Recognition of HxlR by a helical minibinder

A histidine projects from a helix of HxlR, a putative HTH-type transcriptional activator from Lactobacillaceae. Around it lie a phenylalanine, several arginines and a pair of valine-bearing strands. A 68-residue minibinder lays two helices across this surface. All structures here are computed, and every statement about binding comes from a prediction of the interface rather than a measurement.

Target: MTDIIRKDVKDRLENGDYSCSKELTLSMFSGKWKIVVLFHLGTDGPYRFNELMRLLPRVTHKVLTNQLREMVEDGLISREVITDSRVKVTYRITDRGRSLMPILNQMYEWGEKRIKELQITLQINVNPVEEIKGDELR

Starting binder: MSLMEEFKQELRDIKEYFAEELEMADKDPSLTPEEKIEFVKSMRDDSKDALAKNFEQFLEALEKELEQ

Here is the predicted structure of the unmutated complex.
């Protein structure tokens, strides 16, 4: 078997702790930044850690390190050492991670429609990133 | 947490990140000694950027506090 998942997720599956399959799916996005990371890597990755830090303003090194580690352990992305012209570490979406992209796209479309409704009904301006948690996906 | 405490915590997190990356490279049997040297050079450059960004964010936060 070449499949992979975080130990805590595996333990929960073996213990029957998930009451429905949607709980497993949601656990793959757990954490503030996993959706945004997966979107960037699936759209125009791969990326180095510092490049991801630049794409995610306000993320800390600790949070991004932990999020990336969990995503690697869940088999959604891979950490690759590239030795061609320079030696660097990059993160790349896997086939498993890419299979979540249609779901993320639907989440984005729903969120964007809702934001436009709220701009009208509450007469607010939607500010970039710093004031809206869960950032708009491109 | 205060602005100073947030700044100090990110400094520690930056240090931990680079220390862990260097340790993984040191233990990586697929890297030649020359490749390890090139990796350390990459980490040196990345650490400069990370430290500069942390100071910039701290300065921006302090300046915003003065505007209030």
């Amino acid at each position: 078997m070449t499949d992979i998942i975080r130990k805590d997720v595996k333990d929960r599956l073996e213990n029957g702790d998930y009451s429905c399959s949607k709980e497993l799916t949601l656990s793959m996005f757990s954490g503030k930044w996993k959706i945004v990371v997966l979107f960037h890597l699936g759209t125009d990755g791969p990326y180095r850690f510092n490049e991801l830090m630049r794409l995610l303003p306000r993320v800390t090194h600790k949070v991004l390190t932990n999020q990336l580690r969990e995503m690697v352990e869940d088999g959604l992305i891979s950490r690759e050492v590239i030795t061609d012209s320079r030696v660097k570490v990059t993160y790349r979406i896997t086939d498993r991670g890419r299979s979540l992209m249609p779901i993320l796209n639907q989440m984005y479309e729903w969120g964007e429609k809702r934001i436009k409704e709220l701009q009208i009904t509450l007469q607010i301006n939607v500010n970039p990133v710093e004031e809206i948690k869960g950032d708009e996906l491109r | 947490m205060s602005l100073m405490e947030e700044f100090k915590q990110e400094l520690r997190d930056i240090k931990e990140y680079f220390a862990e990356e260097l340790e993984m490279a040191d233990k990586d049997p697929s890297l030649t000694p020359e490749e390890k040297i090139e990796f350390v050079k990459s980490m040196r450059d990345d650490s400069k950027d990370a430290l500069a960004k942390n100071f910039e964010q701290f300065l921006e936060a302090l300046e915003k506090e003065l505007e209030q």

Each mutant is made from the best design so far, and the changed residues are always the binder's. The first combines D13L, at an aspartate touching target K62, with F39Y, at a ring resting on target V87 and V89. It is predicted to weaken binding greatly, and the model finds no reliable pose. The added hydroxyl may suit the valines poorly, but the two changes cannot be separated.

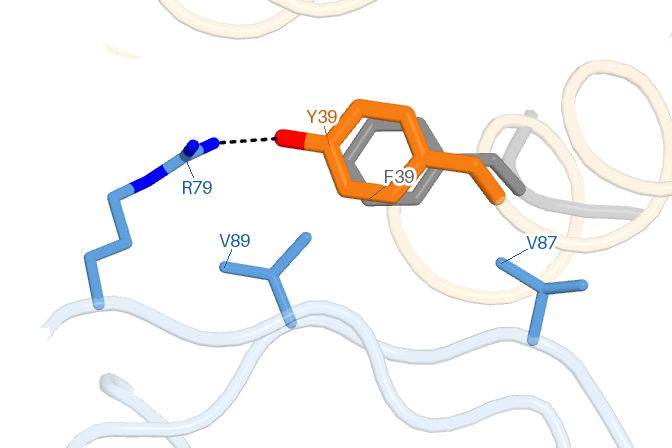
F39Y near target R79, V87 and V89, with the old side chain gray, the new one orange and target residues blue. Dashes in these pictures mark polar contacts in a single prediction; some don't hold up in repeat predictions, and the text doesn't count them.

F18T alters a residue with no steady target contact, while K53Y replaces a lysine hydrogen-bonded to the backbone of target M53. The pair is predicted to strengthen binding and is carried forward. The tyrosine lies against target R54, and a ring against an arginine is a plausible gain, although F18T may contribute.

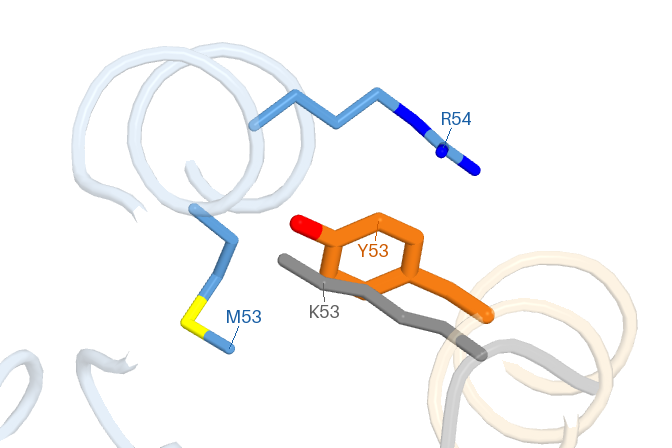
K53Y with target M53 and R54.

Next come Y17H, E35Q and D49E. The tyrosine touches target F49 and H61, the glutamate touches target T83 and V87, and the aspartate pairs with target R54. Predicted binding is about unchanged, so none is kept. The histidine adds a hydrogen bond to target T65 and the new glutamate also reaches target R48 and N50, but the glutamine loses V87. Gains and losses may cancel.

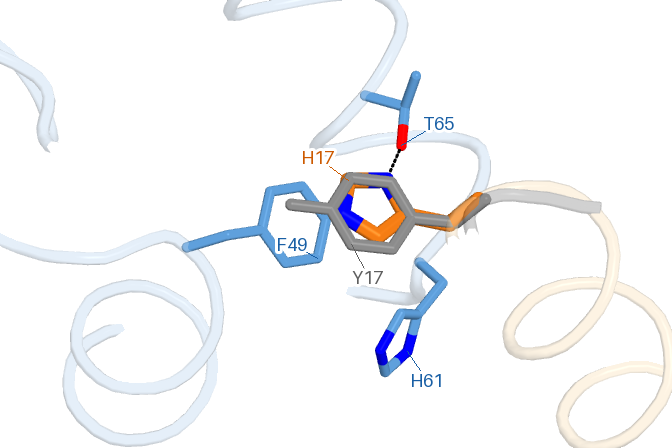
Y17H with target F49, H61 and T65.

E16F, D28F and A50G alter residues that only graze the target, the first at K62, the second at V81 and the third at N50 and H61. By the model, this mutant is far less likely to bind. It has no dependable placement, perhaps because glycine loosens the helix or because lost acids reduce attraction to a basic surface.

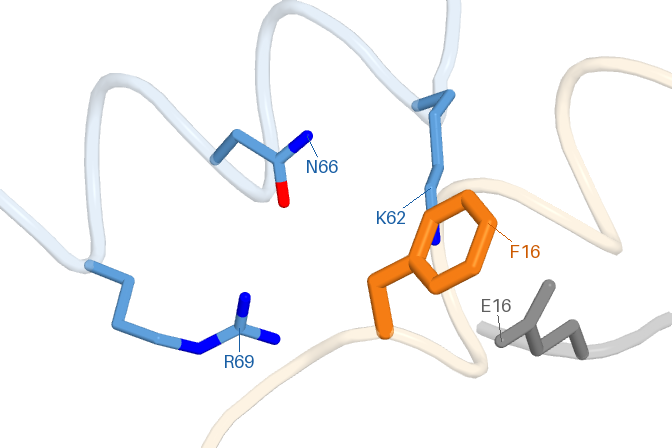
E16F laid onto the earlier design's pose, with target K62, N66 and R69.

Y17F removes the hydroxyl from the ring beside target F49 and H61, and E35Q neutralizes the glutamate beside target T83 and V87. Together they are predicted to stabilize the complex, and both are kept. Their partners stay the same, so the contacts do not explain the gain, though less polar groups may be easier to bury.

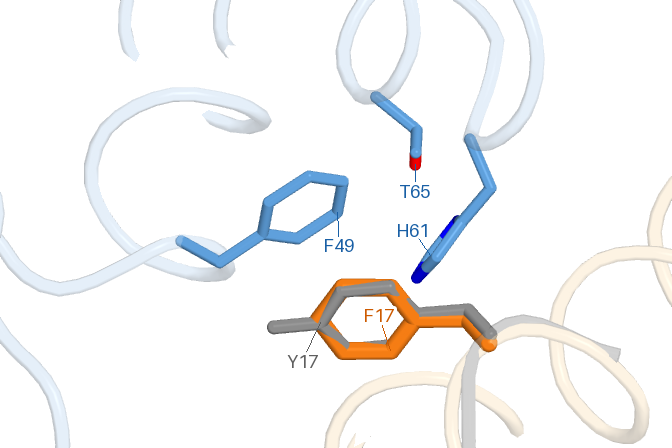
Y17F with target F49, H61 and T65.

D46N replaces an aspartate that pairs with target R48 and hydrogen-bonds through its backbone to target N50, while Y53E replaces the ring on target R54. The result is predicted to be severely damaging. The glutamate pairs with R54, but the R48 salt bridge is gone, as is the bond from binder S42 to the backbone of target V87. The new ion pair apparently cannot compensate.

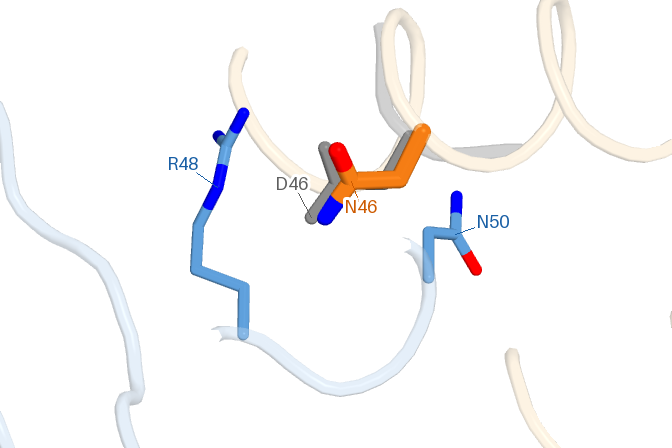
D46N with target R48 and N50.

E6A changes a residue without a regular partner, and Q35D shortens the side chain against target T83 and V87. Both are predicted to be tolerated, without a gain, and are left behind. The aspartate retains only V87, suggesting that contact with T83 is dispensable.

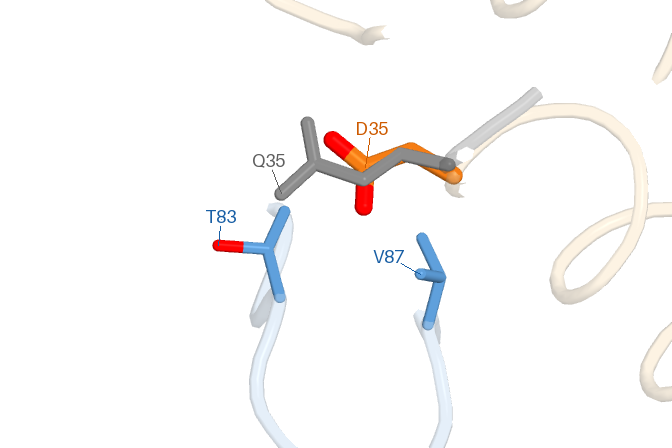
Q35D with target T83 and V87.

E21Y replaces the salt-bridge partner of target R79, and F39V shrinks the ring spanning target V87, K88 and V89. Binding is predicted to weaken sharply. No trustworthy pose emerges, and either the missing charge or the smaller nonpolar surface could be responsible.

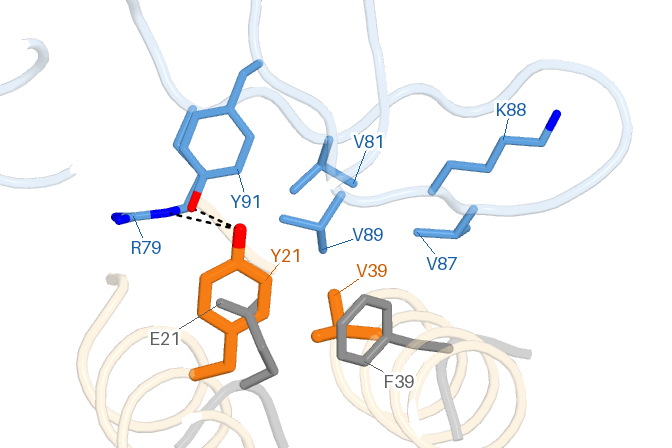
E21Y and F39V with target R79, V81, V87, K88, V89 and Y91.

F39M alters the same ring, this time with L31V at a loop residue that brushes target V81 and T83. The model makes this mutant much less likely to bind and cannot place it with confidence. A flexible methionine may be a poor substitute for a flat ring, although the loop change could also matter.

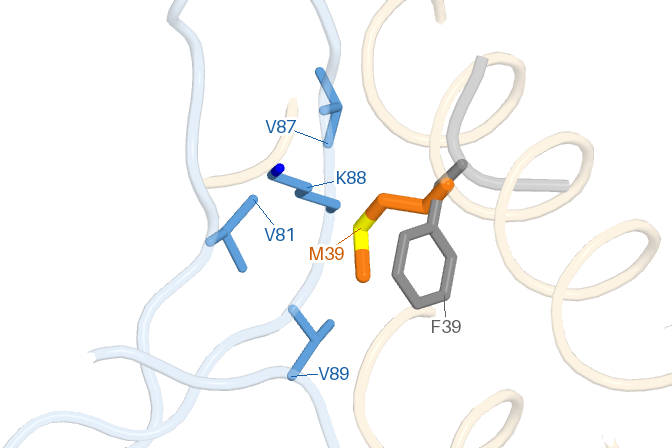
F39M with target V81, V87, K88 and V89.

E38D shortens a glutamate touching target V87, and F39I puts a branched chain in place of the neighboring ring. The pair is predicted to destabilize the complex greatly. Both residues still meet V87, but the isoleucine misses target K88 and V89, and binder S42 and Y53 lose their contacts. Hydrophobicity alone seems insufficient at position 39.

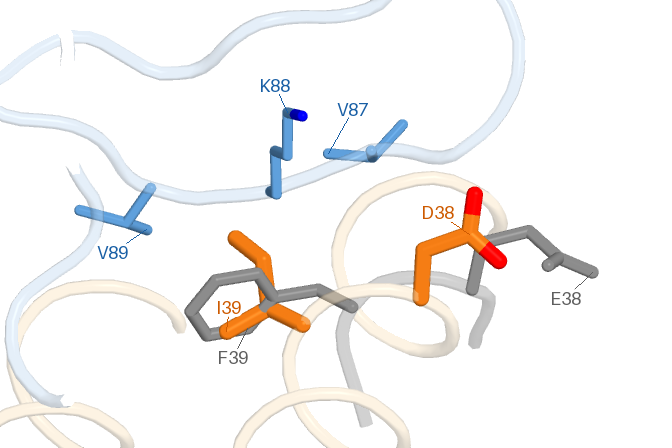
F39I and E38D with target V87, K88 and V89.

Another mutant joins E16L, at a marginal contact with target K62, to F17I, at the ring against target F49 and H61, and S42M, at the serine bonded to the backbone of target V87. A large loss of binding is predicted. The leucine has no steady partner, the isoleucine trades F49 for target K62 and T65, and the methionine lies along the strand without the hydrogen bond. The new packing probably fails to replace the ring and hydroxyl.

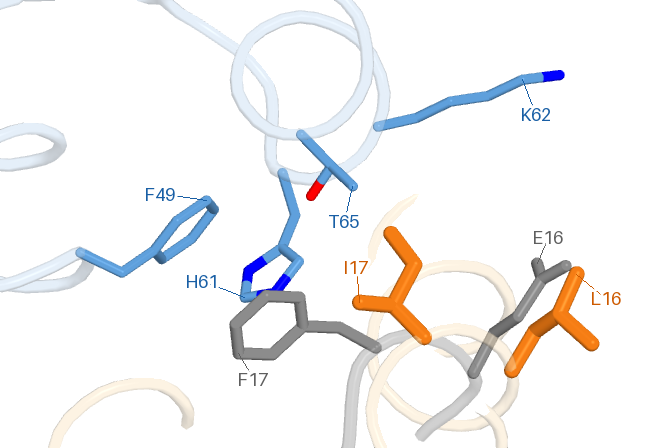
F17I and E16L with target F49, H61, K62 and T65.

E10Y replaces a glutamate that touches target T60 and hydrogen-bonds to both the backbone and side chain of target H61. With it, E21Q neutralizes the partner of target R79. These changes are predicted to be highly damaging and leave the pose uncertain. Either acid may be needed to position the first helix.

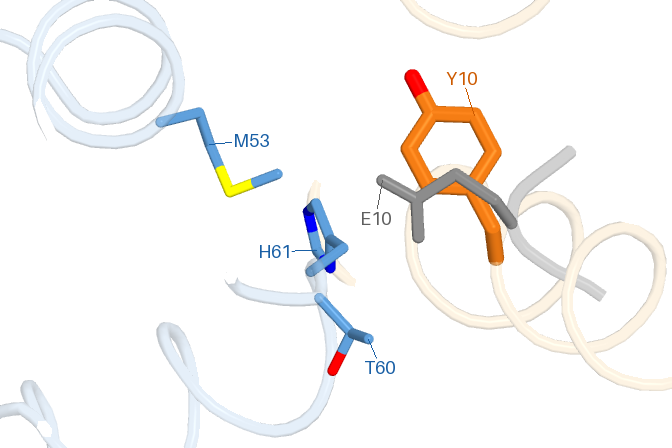
E10Y with target M53, T60 and H61.

D28N and D46N turn two acids into amides, one barely reaching target V81 and the other paired with target R48. The complex is predicted to be much less stable. Binder N28 still grazes V81 and binder N46 keeps its backbone bond to target N50, but the R48 salt bridge disappears, along with that between binder D49 and target R54. This again points to the charge at position 46.

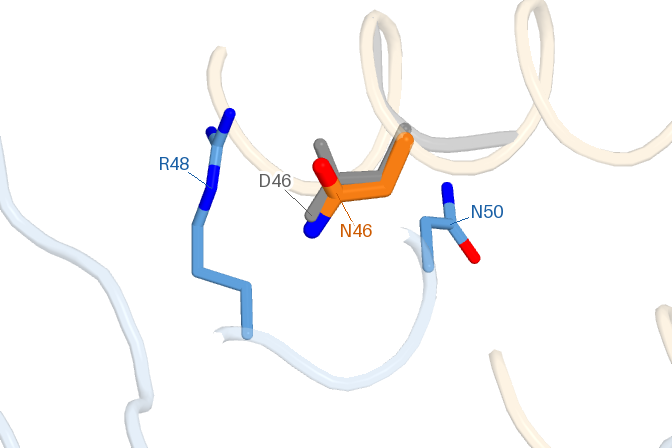
D46N with target R48 and N50.

M24W enlarges a residue lying on target R79, Q35L alters the contact with target T83 and V87, and D49E lengthens the partner of target R54. This combination is predicted to weaken binding substantially. The glutamate adds target R48 and N50, but the tryptophan leaves R79 for target V81 and the leucine loses V87. Those shifts may outweigh the added polar contacts.

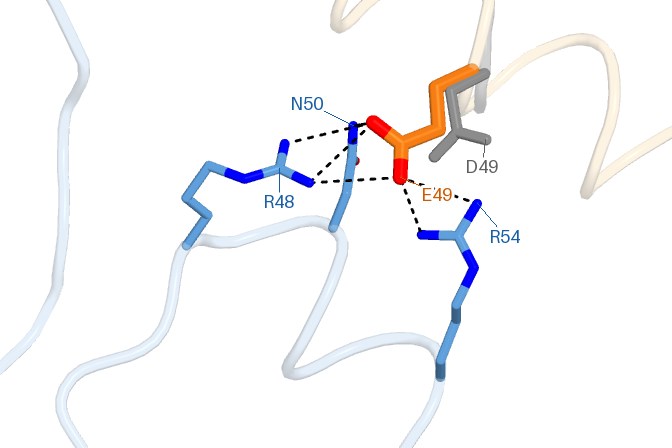
D49E with target R48, N50 and R54.

D45I and Y53I place isoleucines where an acid pairs with target R86 and a ring rests on target R54. The mutant is less likely to bind, by the model. Binder I53 touches target M53 and R54, while binder I45 scarcely reaches R86, making the lost salt bridge a plausible cause.

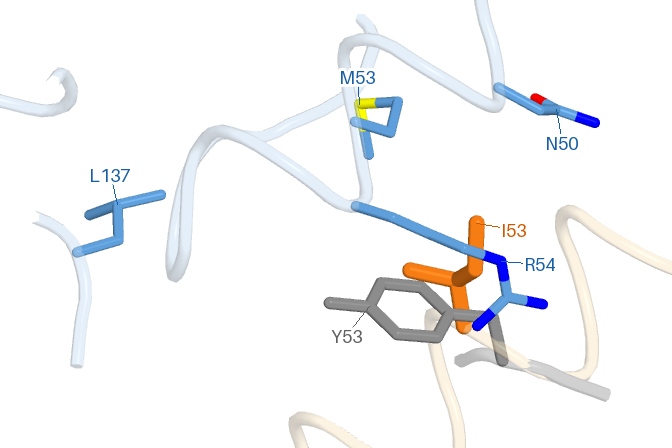
Y53I with target N50, M53, R54 and L137.

S42T adds a methyl to the serine bonded to target V87, D49E extends the acid paired with target R54, and L62Y alters a residue with no lasting target contact. The set is predicted to be advantageous and becomes the best design so far. The threonine keeps the backbone bond and also touches target K88. The glutamate exchanges R54 for target R48 and hydrogen-bonds to target N50, while the tyrosine finds no steady partner. Added contact may explain the gain, but no single change can take the credit.

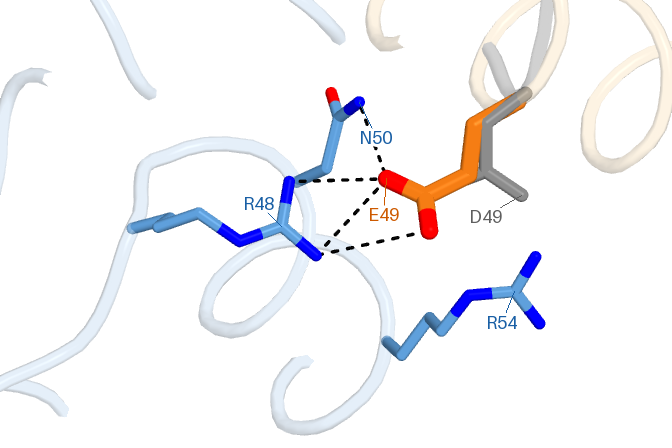
D49E with target R48, N50 and R54.

T32S changes a loop residue with no consistent contact, and K41A trims a lysine that skims target R86. The predicted effect is neutral, and neither is retained. Contacts remain much as before, suggesting that both positions are peripheral.

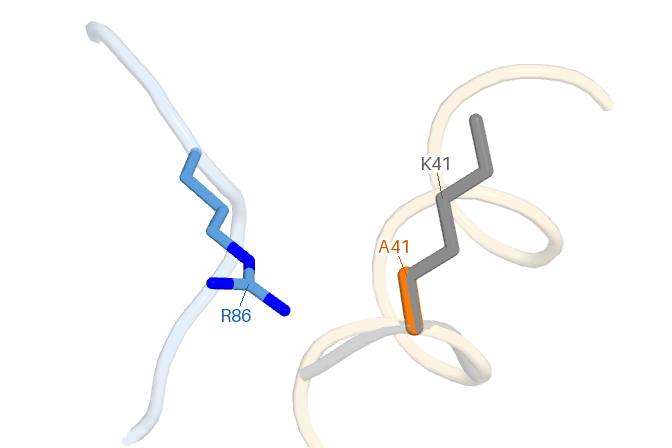
K41A with target R86.

E10H, E21D and E49Q alter the glutamates that meet the target at T60 and H61, at R79, and at R48 and N50, respectively. By the model, binding becomes far less likely, and no pose is convincing. Removing two charges and shortening a third probably disrupts polar contacts on both helices.

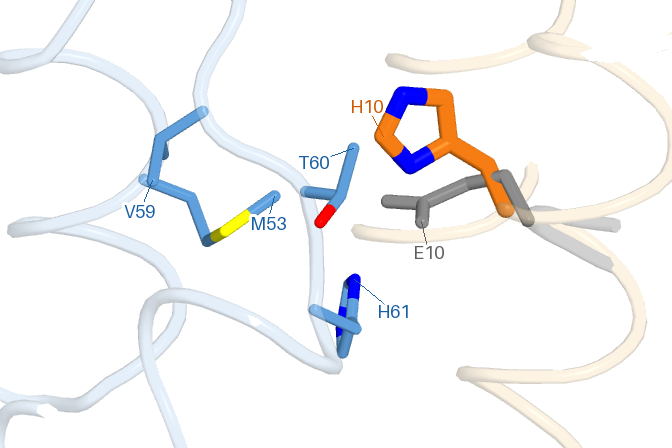
E10H laid onto the earlier design's pose, with target M53, V59, T60 and H61.

D46Y and E49Q replace the acids that engage target R48 and N50. They are predicted to destabilize the complex severely. The tyrosine touches N50 and hydrogen-bonds to target H61, but the glutamine only brushes N50 and neither pairs with R48. Binder E10 also slips from target T60, and binder Y53 from target R54. Neutral polar groups seem unable to stand in for the acids.

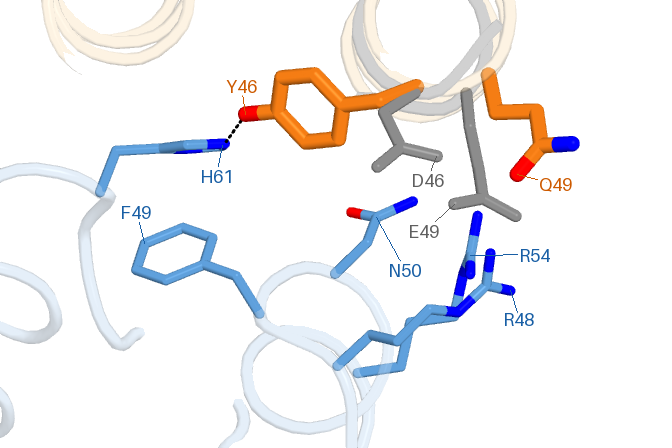
D46Y and E49Q with target R48, F49, N50, R54 and H61.

The best design overall carries Y17F, F18T, E35Q, S42T, D49E, K53Y and L62Y. It is predicted to bind far better than the starting design, with a confidently modelled interface.

Final binder: MSLMEEFKQELRDIKEFTAEELEMADKDPSLTPEQKIEFVKTMRDDSKEALAYNFEQFLEAYEKELEQ

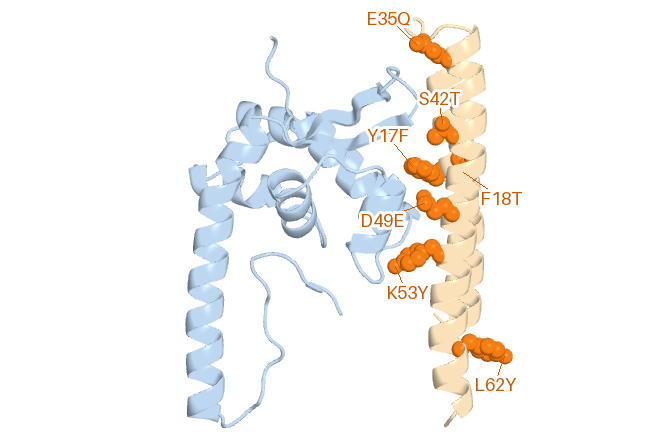
The final complex, with the target pale blue, the binder pale orange and side chains that differ from the start as orange spheres.

The predictions favor a binder that meets this basic surface with well-placed acids: E10 at target H61, E21 at target R79, D45 at target R86, and D46 and E49 around target R48 and N50. Among these they favor aromatic rings, with F17 against target F49 and H61, F39 across target V87 to V89, and Y53 on target R54. A small hydroxyl-bearing residue at binder position 42 suits the backbone of target V87, while positions 6, 32 and 41 appear permissive.

Because every mutant combines changes, these preferences remain inferences. The model argues most consistently against replacing binder F39, even with another hydrophobic residue, removing the charge of D46, or altering E10 and E21.